Researcher: This site poses a mixed chemical problem. Greasy side chains lie close to arginines, a histidine, a glutamate and exposed backbone, so a binder has to bury oil without stranding charge or polar groups. The target is a winged helix-turn-helix domain-containing protein from Betaproteobacteria, and the binder is a nanobody.

Target sequence: MKARTLVTQRLYFGLKAIDLRAATGRVLSRVVGLPPERARVSARHLRQDFGVDTVQGNTLVEQLVAEGLLEPPGELQADYGVTERFVEYASARVVEPLPRERARQLLVHACELATRVNGQWTHNPLEIEAVAPFGCYMSRDRQLAELPLGIVVRPRARRARWGRAQTKSDGAREIRAQFRELSSFIHVRMVNDTRRLPRPFAVAFHADSPALVASPSSHPA
Starting nanobody: QVKLQESGGGLVQPGGSLRLSCASSVPVYTLYFMGWYRQAPGKQRELVAGINTLLITRYADSVKGRFTISRDDAKNTVFLQMNSLTTEDTAVYYCNAREYIGSTLYNYWGQGTQVTVSS

In silico complex, binder last:
Amino acid sequence: MKARTLVTQRLYFGLKAIDLRAATGRVLSRVVGLPPERARVSARHLRQDFGVDTVQGNTLVEQLVAEGLLEPPGELQADYGVTERFVEYASARVVEPLPRERARQLLVHACELATRVNGQWTHNPLEIEAVAPFGCYMSRDRQLAELPLGIVVRPRARRARWGRAQTKSDGAREIRAQFRELSSFIHVRMVNDTRRLPRPFAVAFHADSPALVASPSSHPA
Amino acid sequence: QVKLQESGGGLVQPGGSLRLSCASSVPVYTLYFMGWYRQAPGKQRELVAGINTLLITRYADSVKGRFTISRDDAKNTVFLQMNSLTTEDTAVYYCNAREYIGSTLYNYWGQGTQVTVSS
Repeated sequence: MKARTLVTQRLYFGLKAIDLRAATGRVLSRVVGLPPERARVSARHLRQDFGVDTVQGNTLVEQLVAEGLLEPPGELQADYGVTERFVEYASARVVEPLPRERARQLLVHACELATRVNGQWTHNPLEIEAVAPFGCYMSRDRQLAELPLGIVVRPRARRARWGRAQTKSDGAREIRAQFRELSSFIHVRMVNDTRRLPRPFAVAFHADSPALVASPSSHPA
Repeated sequence: QVKLQESGGGLVQPGGSLRLSCASSVPVYTLYFMGWYRQAPGKQRELVAGINTLLITRYADSVKGRFTISRDDAKNTVFLQMNSLTTEDTAVYYCNAREYIGSTLYNYWGQGTQVTVSS
């Protein structure tokens, strides 16, 4: 499982990434060695560990519950449950934001990988139809928190004539793993149809439509 | 719907330079392709220069070394710097952009800008 990544210049729940990680770490230290059902913290301890007053604390706790970092109190519980998602934030990597130029360089590597998969991985029953960034890539921000990539796969028209063919499930797993290895900024969404991608998205690679090939057949209308 | 606005055409002497601009209504880094085509009277439209979303470029053989395409993401604009112009470069220059909507690749064209190279 990839560790969660936070960027230094972005606020999360009103805190800088470093402060969020430190505060969540302080909360976790209160429940060290406890089983999950007893890993609970009071609103007062949460306010202490995050360094906020009662008003700020009420807002913070509501946000943490809404985002799945805390389990709200039950009928017989006064305290908040610490979740696996909370632990993700406490152990997150804190990094400098990703400039769009570096995102473009990562996209170059992703498109090169797609070309290699299509041309050289003939044992894989899948090929890549498109590489399509989405999410924050589509914003006008100059600095990105991540590079979410849609990887659109399809059945390969020709398979290898030697060696054992993979299943489609194993082929998809292999492709996903290779894109994940390119960078910790990359978050892969693998689909078999572009209609299943989050909208909006841009297309950086398409197997059937190289951007630099041949003029359109007609002049402007 | 992508809208394209060209500028920078005009009259220039042989050996001169011009810079064409094409402003896009959408962020240019979301477009699959942007490029410049030209059409001289009595001739077919031809690709002059293209740039894809990854800044990979292509040039017609007749303009290599003289023309440079570039993209400015902050201005949402693609430029064509044309140097060492000759009378054979006289044409209407059209900006083209290509966008995927779903699985379909759509073309968008500017209105064109006249470039005239004459003594």

What holds the starting complex together?

Modeller: Three binder loops do. In CDR1, Y29 and Y32 lie against the target's Y137 and H206, among others. In CDR2, L54 fills a pocket lined by the target's L107, V108 and C111, while its backbone H-bonds to R104. In CDR3, Y100 rests on V203 and H206 and H-bonds to H206 and S209. Every verdict here comes from a computed interface score on modelled structures, not from a measurement. A mutant becomes the baseline only if it is predicted to beat the current one.

Researcher: Start with P27→N in CDR1 and L105→Y in CDR3. P27 touches the target's R140, and L105 grazes S209. What happens?

Modeller: The modelled interface deteriorates badly, so the baseline stays. Neither new side chain settles into a reliable position, so the contacts can't say which swap does the harm.

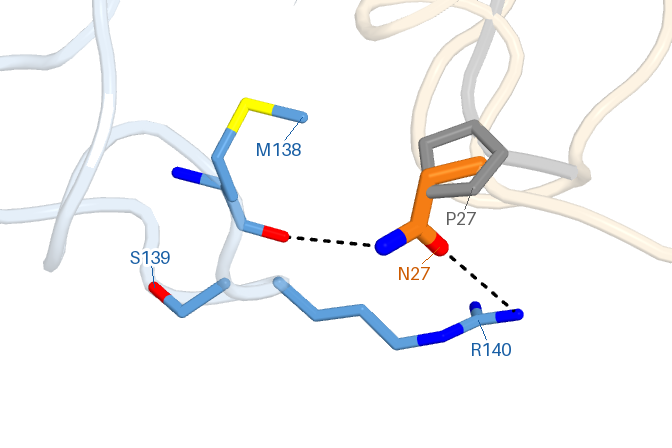
P27→N beside the target's M138, S139 and R140; old side chain gray, new one orange, target residues blue. In every panel, a dashed line is a polar contact in that particular model; the discussion ignores those that don't recur across predictions.

Researcher: Next, L55→V in CDR2, which shortens a side chain lying on the target's R104, and S103→N in CDR3, near T194.

Modeller: This mutant is a better predicted binder and becomes the baseline. V55 keeps the R104 contact, and N103 now H-bonds to T194, where S103 made only slight contact. The larger polar side chain probably helps, though the swaps aren't tested apart.

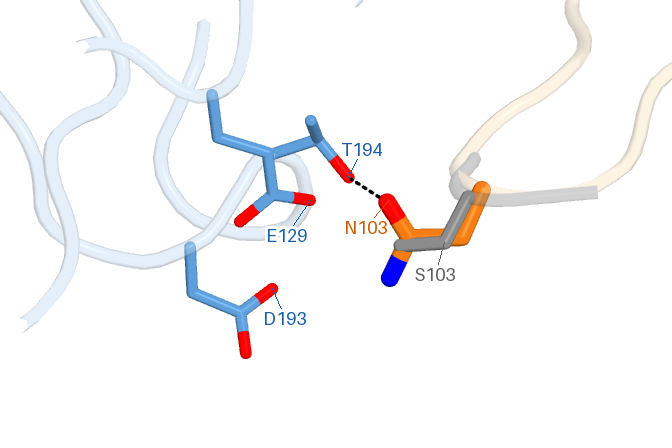
S103→N near the target's E129, D193 and T194.

Researcher: Now T30→V in CDR1, beside the target's M138, and G50→I in CDR2, at the edge of L212.

Modeller: A far poorer predicted binder; the baseline holds. V30 keeps M138 and even adds A202, while I50 finds no lasting partner on the target. Bulk replacing a glycine may be the cost, but the pair doesn't prove it.

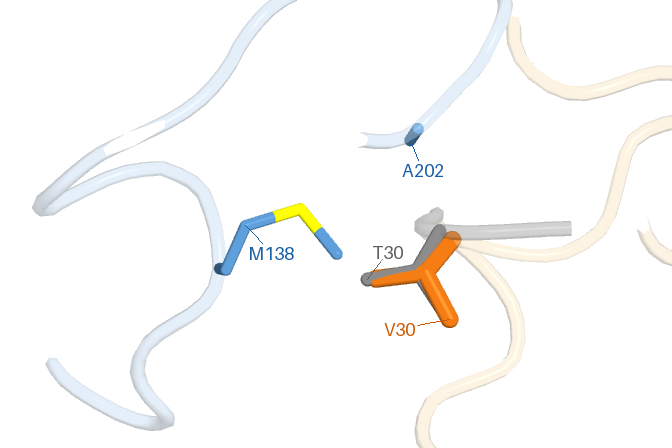
T30→V with the target's M138 and A202.

Researcher: Two CDR1 tyrosines change next: Y29→M and Y32→F. Y29 touches the target's R100 and Y137 and H-bonds to the backbone of S139; Y32 H-bonds to the backbone of S209. Both swaps remove a hydroxyl.

Modeller: The modelled interface improves, and both swaps carry forward. The binder shifts. M29 gives up its old partners for M138, and F32 keeps V203 and S209 without the H-bond. Elsewhere, L54 gains A204 and T53 gains V203, while P27 and T30 lose their contacts. Better greasy packing may outweigh the lost H-bonds.

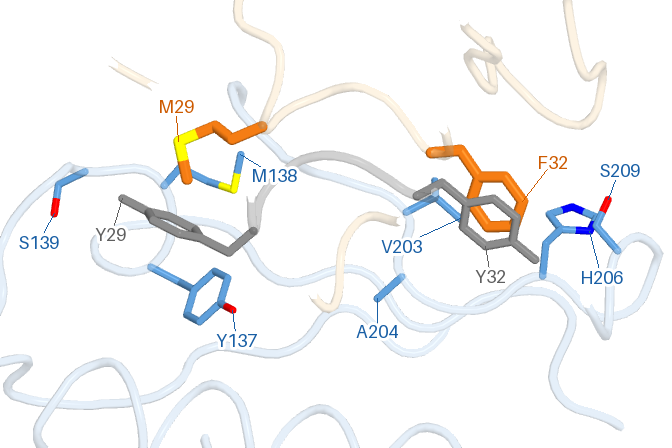
Y32→F and Y29→M among the target's Y137, M138, S139, V203, A204, H206 and S209.

Researcher: Then F33→M in CDR1, where the ring meets the target's L212, and Y100→N in CDR3, which removes the ring lying on V203 and H206.

Modeller: The prediction collapses, and the baseline is unchanged. Neither residue has a dependable modelled position. Losing the aromatic ring at 100 is a plausible cause, but F33→M can't be cleared.

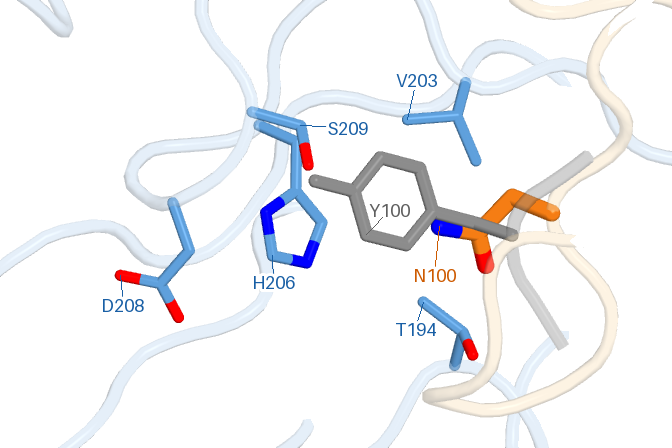
Y100→N near the target's T194, V203, H206, D208 and S209.

Researcher: What about F33→L with N103→K? In the shifted baseline, N103 H-bonds to the target's H206, and the lysine brings a positive charge near E129.

Modeller: There is essentially no change, so neither swap is kept. L33 still covers L212. K103 forms a salt bridge with E129 and H-bonds to the backbone of N192, but binder residues L47 and R58 lose contacts with A214 and L212. Those gains and losses may cancel.

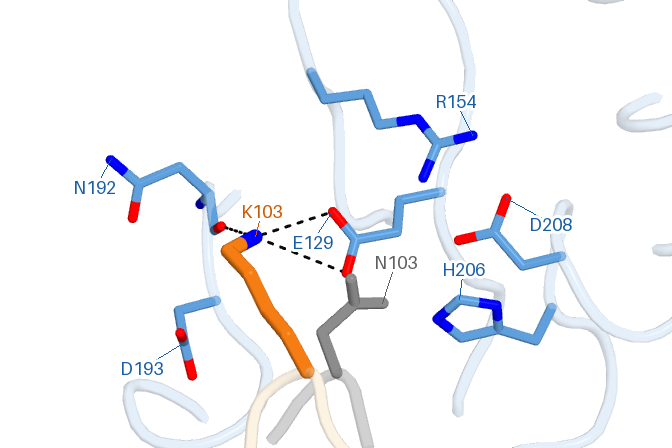
N103→K among the target's E129, R154, N192, D193, H206 and D208.

Researcher: In CDR2, take T53→S and L54→Q. T53 touches the target's V203 and A204, and L54 sits in the greasy pocket.

Modeller: The mutant is a much poorer predicted binder, and the baseline stands. S53 keeps its H-bond to the backbone of V203 but loses the packing. Q54 keeps the backbone H-bond to R104 and adds one to the backbone of A204, yet loses L107, V108 and C111. A polar side chain probably suits that pocket badly.

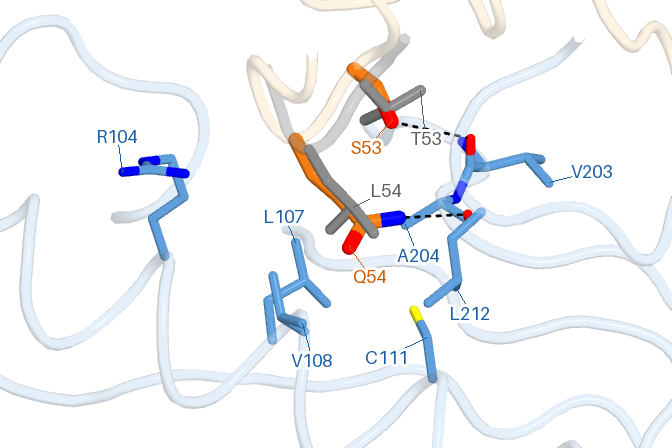
L54→Q and T53→S near the target's R104, L107, V108, C111, V203, A204 and L212.

Researcher: Now M29→Q, making the CDR1 contact with the target's M138 polar, plus L54→Y, putting a large ring at the pocket.

Modeller: The modelled interface deteriorates sharply, leaving the baseline in place. Neither side chain is placed with any certainty, so polarity at 29 and size at 54 both remain suspects.

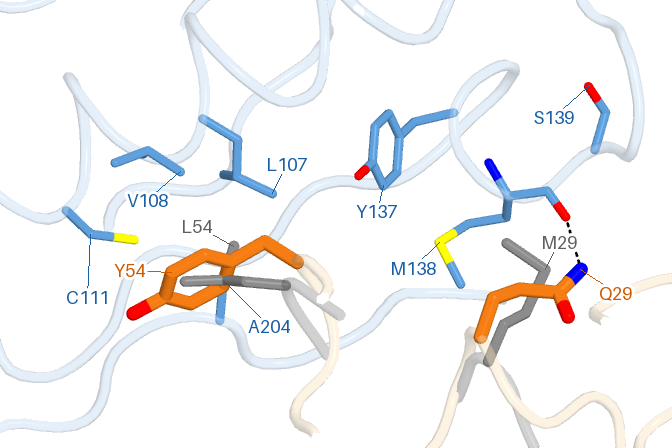
L54→Y and M29→Q near the target's L107, V108, C111, Y137, M138, S139 and A204.

Researcher: Try L54→N, smaller and polar, with G102→D in CDR3, close to the target's T194.

Modeller: Far poorer by prediction, so the baseline remains. The binder moves: N54 touches L107 and Y137 but loses V108, C111, A204 and the backbone H-bond to R104. D102 still only grazes the target, and M29 leaves M138. New contacts from the binder's R98 and Y100 don't compensate. Asparagine probably fills the pocket poorly.

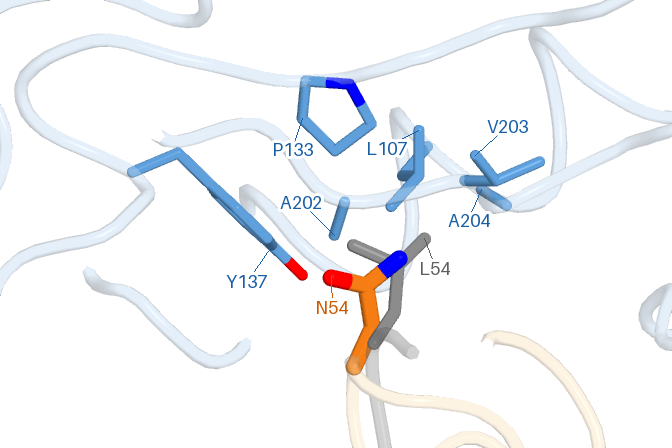
L54→N with the target's L107, P133, Y137, A202, V203 and A204, the old binder laid onto the new pose.

Researcher: T53→W puts a big aromatic next to the target's V203 and A204. With it comes L105→S in CDR3.

Modeller: Another steep predicted loss, and the baseline doesn't move. The model can't place W53 or S105 reliably. Tryptophan may simply be too large there, but its partner swap leaves that open.

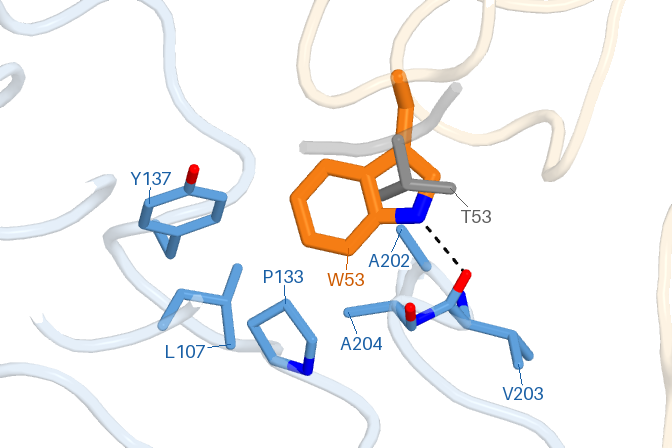
T53→W near the target's L107, P133, Y137, A202, V203 and A204.

Researcher: M29→Q again, now with F32→V, which replaces the ring on the target's V203 and S209 with a small aliphatic group.

Modeller: The mutant is a far poorer predicted binder and is dropped. Both positions lose their defined placement. Q29 has now appeared in two failures with different partners, which makes polarity there more suspect without isolating it.

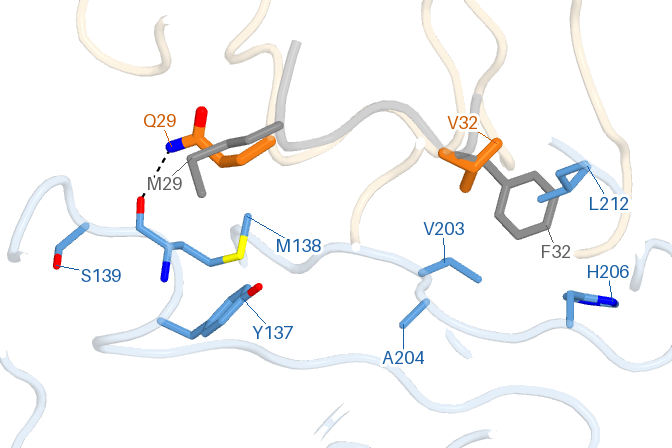
F32→V and M29→Q near the target's Y137, M138, S139, V203, A204, H206 and L212.

Researcher: Next, T30→Y in CDR1 and N103→D in CDR3, which sets a negative charge where lysine was tried.

Modeller: The modelled interface deteriorates greatly; the baseline stays. Y30 gains firmer contact with M138 and P200. D103 H-bonds to T194 but lies close to the target's acidic E129 and D193, and like charges repel, a likely part of the loss. T53 also loses its H-bond to V203.

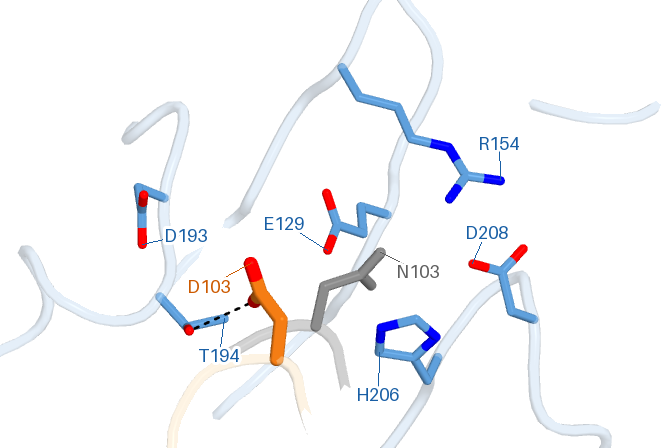
N103→D among the target's E129, R154, D193, T194, H206 and D208.

Researcher: T53→V trades a hydroxyl for a methyl beside the target's alanines, and N103→S restores the starting residue.

Modeller: The modelled interface improves, and this mutant becomes the baseline. V53 gives up V203 and its H-bond but rests on A202 and A204. S103 now H-bonds to E129 instead of H206. A small greasy side chain plausibly suits the alanines, though credit is shared.

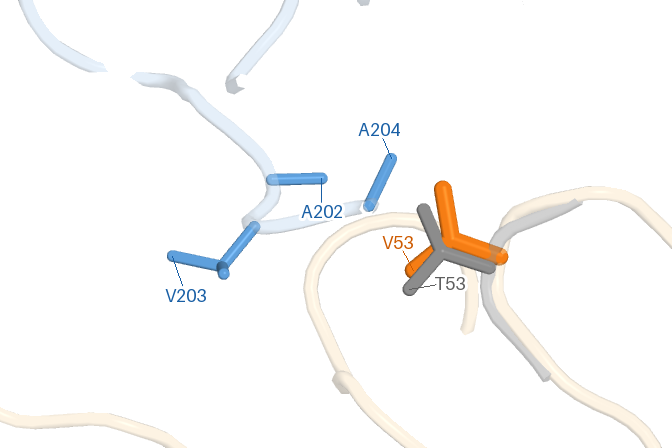
T53→V with the target's A202, V203 and A204.

Researcher: I51→V and L54→P, both in CDR2? I51 has no steady contact with the target.

Modeller: The prediction is level, so the baseline is retained. P54 keeps L107, A204 and the backbone H-bond to R104 but loses V108 and C111. V51 still touches nothing. New contacts from the binder's F32, V53 and I56 may make up the difference.

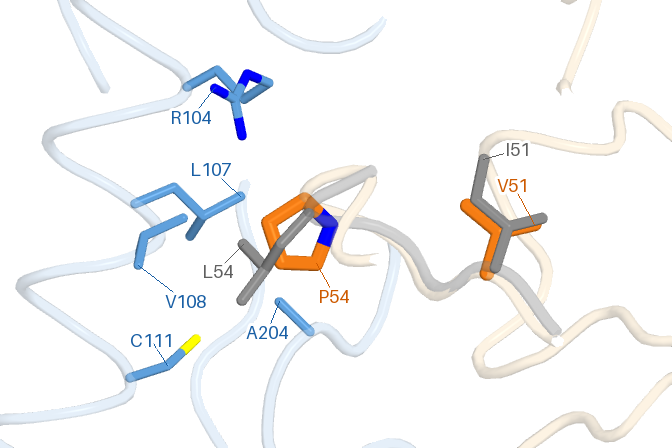
L54→P and I51→V near the target's R104, L107, V108, C111 and A204.

Researcher: Two glycines now: G50→L in CDR2 and G102→T in CDR3.

Modeller: A much poorer predicted binder, and the baseline holds. L50 gains L212 and T102 gains R195, but V53 loses A202 and S103 loses its H-bond to E129. The added bulk may disturb better contacts nearby.

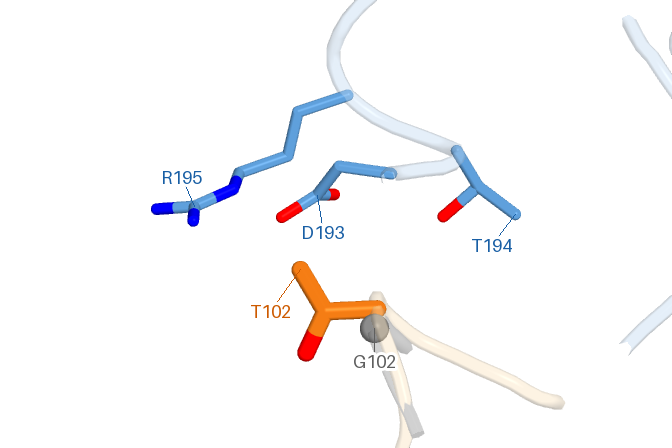
G102→T near the target's D193, T194 and R195.

Researcher: F32→Y returns the CDR1 hydroxyl, while Y100→R swaps the CDR3 ring for a positive charge.

Modeller: The modelled interface deteriorates heavily, so the baseline stays. Y32 keeps its packing and regains the H-bond to the backbone of S209. R100 still touches V203 and H206 but loses its H-bond to H206, and S103 loses E129. The missing ring at 100 is the likelier problem.

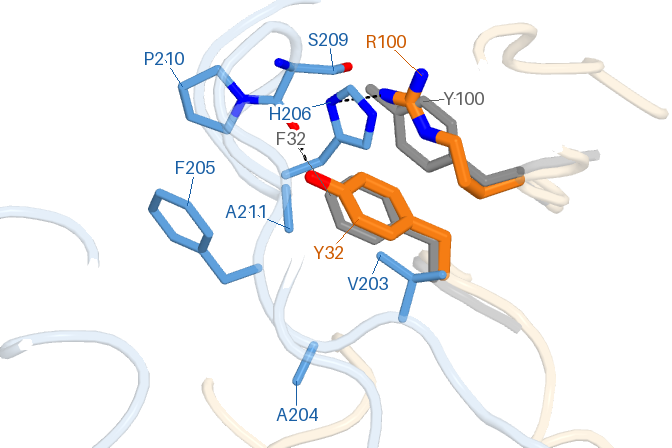
F32→Y and Y100→R near the target's V203, A204, F205, H206, S209, P210 and A211.

Researcher: Last, L54→Y with a new partner, R98→W in CDR3. R98 makes no steady contact with the target.

Modeller: Far poorer by prediction, and the baseline survives. Neither ring finds a trustworthy position. Tyrosine at 54 has now failed beside two different partners, so it may be too big for the pocket.

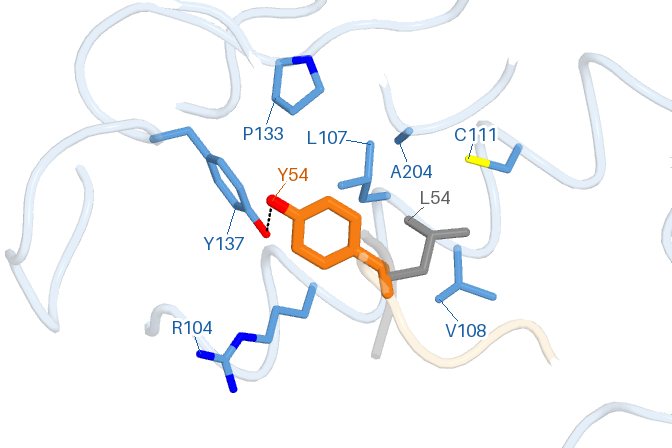
L54→Y near the target's R104, L107, V108, C111, P133, Y137 and A204.

Researcher: Which design finishes best, and how does it differ from the start?

Modeller: The T53→V, N103→S mutant does, and it is predicted to bind far better than the start. It differs by four swaps, Y29→M, Y32→F, T53→V and L55→V; position 103 is serine again.

Final design: QVKLQESGGGLVQPGGSLRLSCASSVPVMTLFFMGWYRQAPGKQRELVAGINVLVITRYADSVKGRFTISRDDAKNTVFLQMNSLTTEDTAVYYCNAREYIGSTLYNYWGQGTQVTVSS

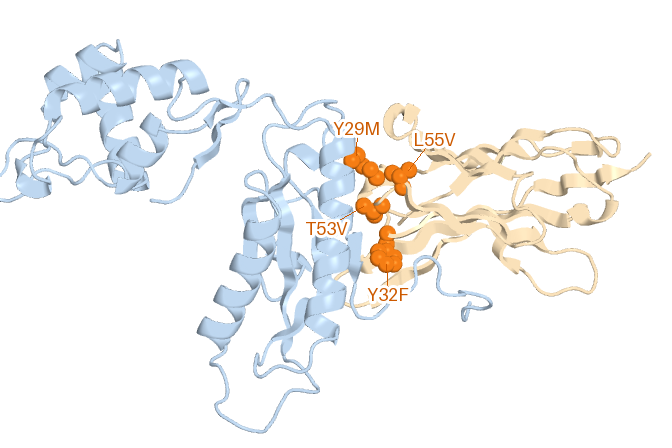
The whole final complex, target pale blue and binder pale orange, with side chains that differ from the start as orange spheres.

Researcher: So what does this target want from a binder?

Modeller: The predictions favor a compact, greasy residue at 54, against the target's L107, V108, C111 and A204. Leucine serves, proline holds level, and glutamine, asparagine and tyrosine all appear in failures. At 100 they favor tyrosine, whose ring covers V203 and H206 while it H-bonds to H206 and S209; asparagine and arginine both coincide with large losses.

In CDR1, methionine at 29 suits M138 and glutamine looks risky. An aromatic at 32 suits V203, H206 and S209, with phenylalanine in the best design and valine in a failure. At 53, a small side chain such as valine fits A202 and A204; tryptophan is doubtful. Valine at 55 keeps contact with R104.

At 103, a small polar residue works near E129. Lysine is tolerated, but aspartate invites repulsion. Bulk at glycines 50 and 102 is best avoided. Because every mutant carries two swaps, these are leanings, not isolated effects, and whether any of these designs really binds remains unknown.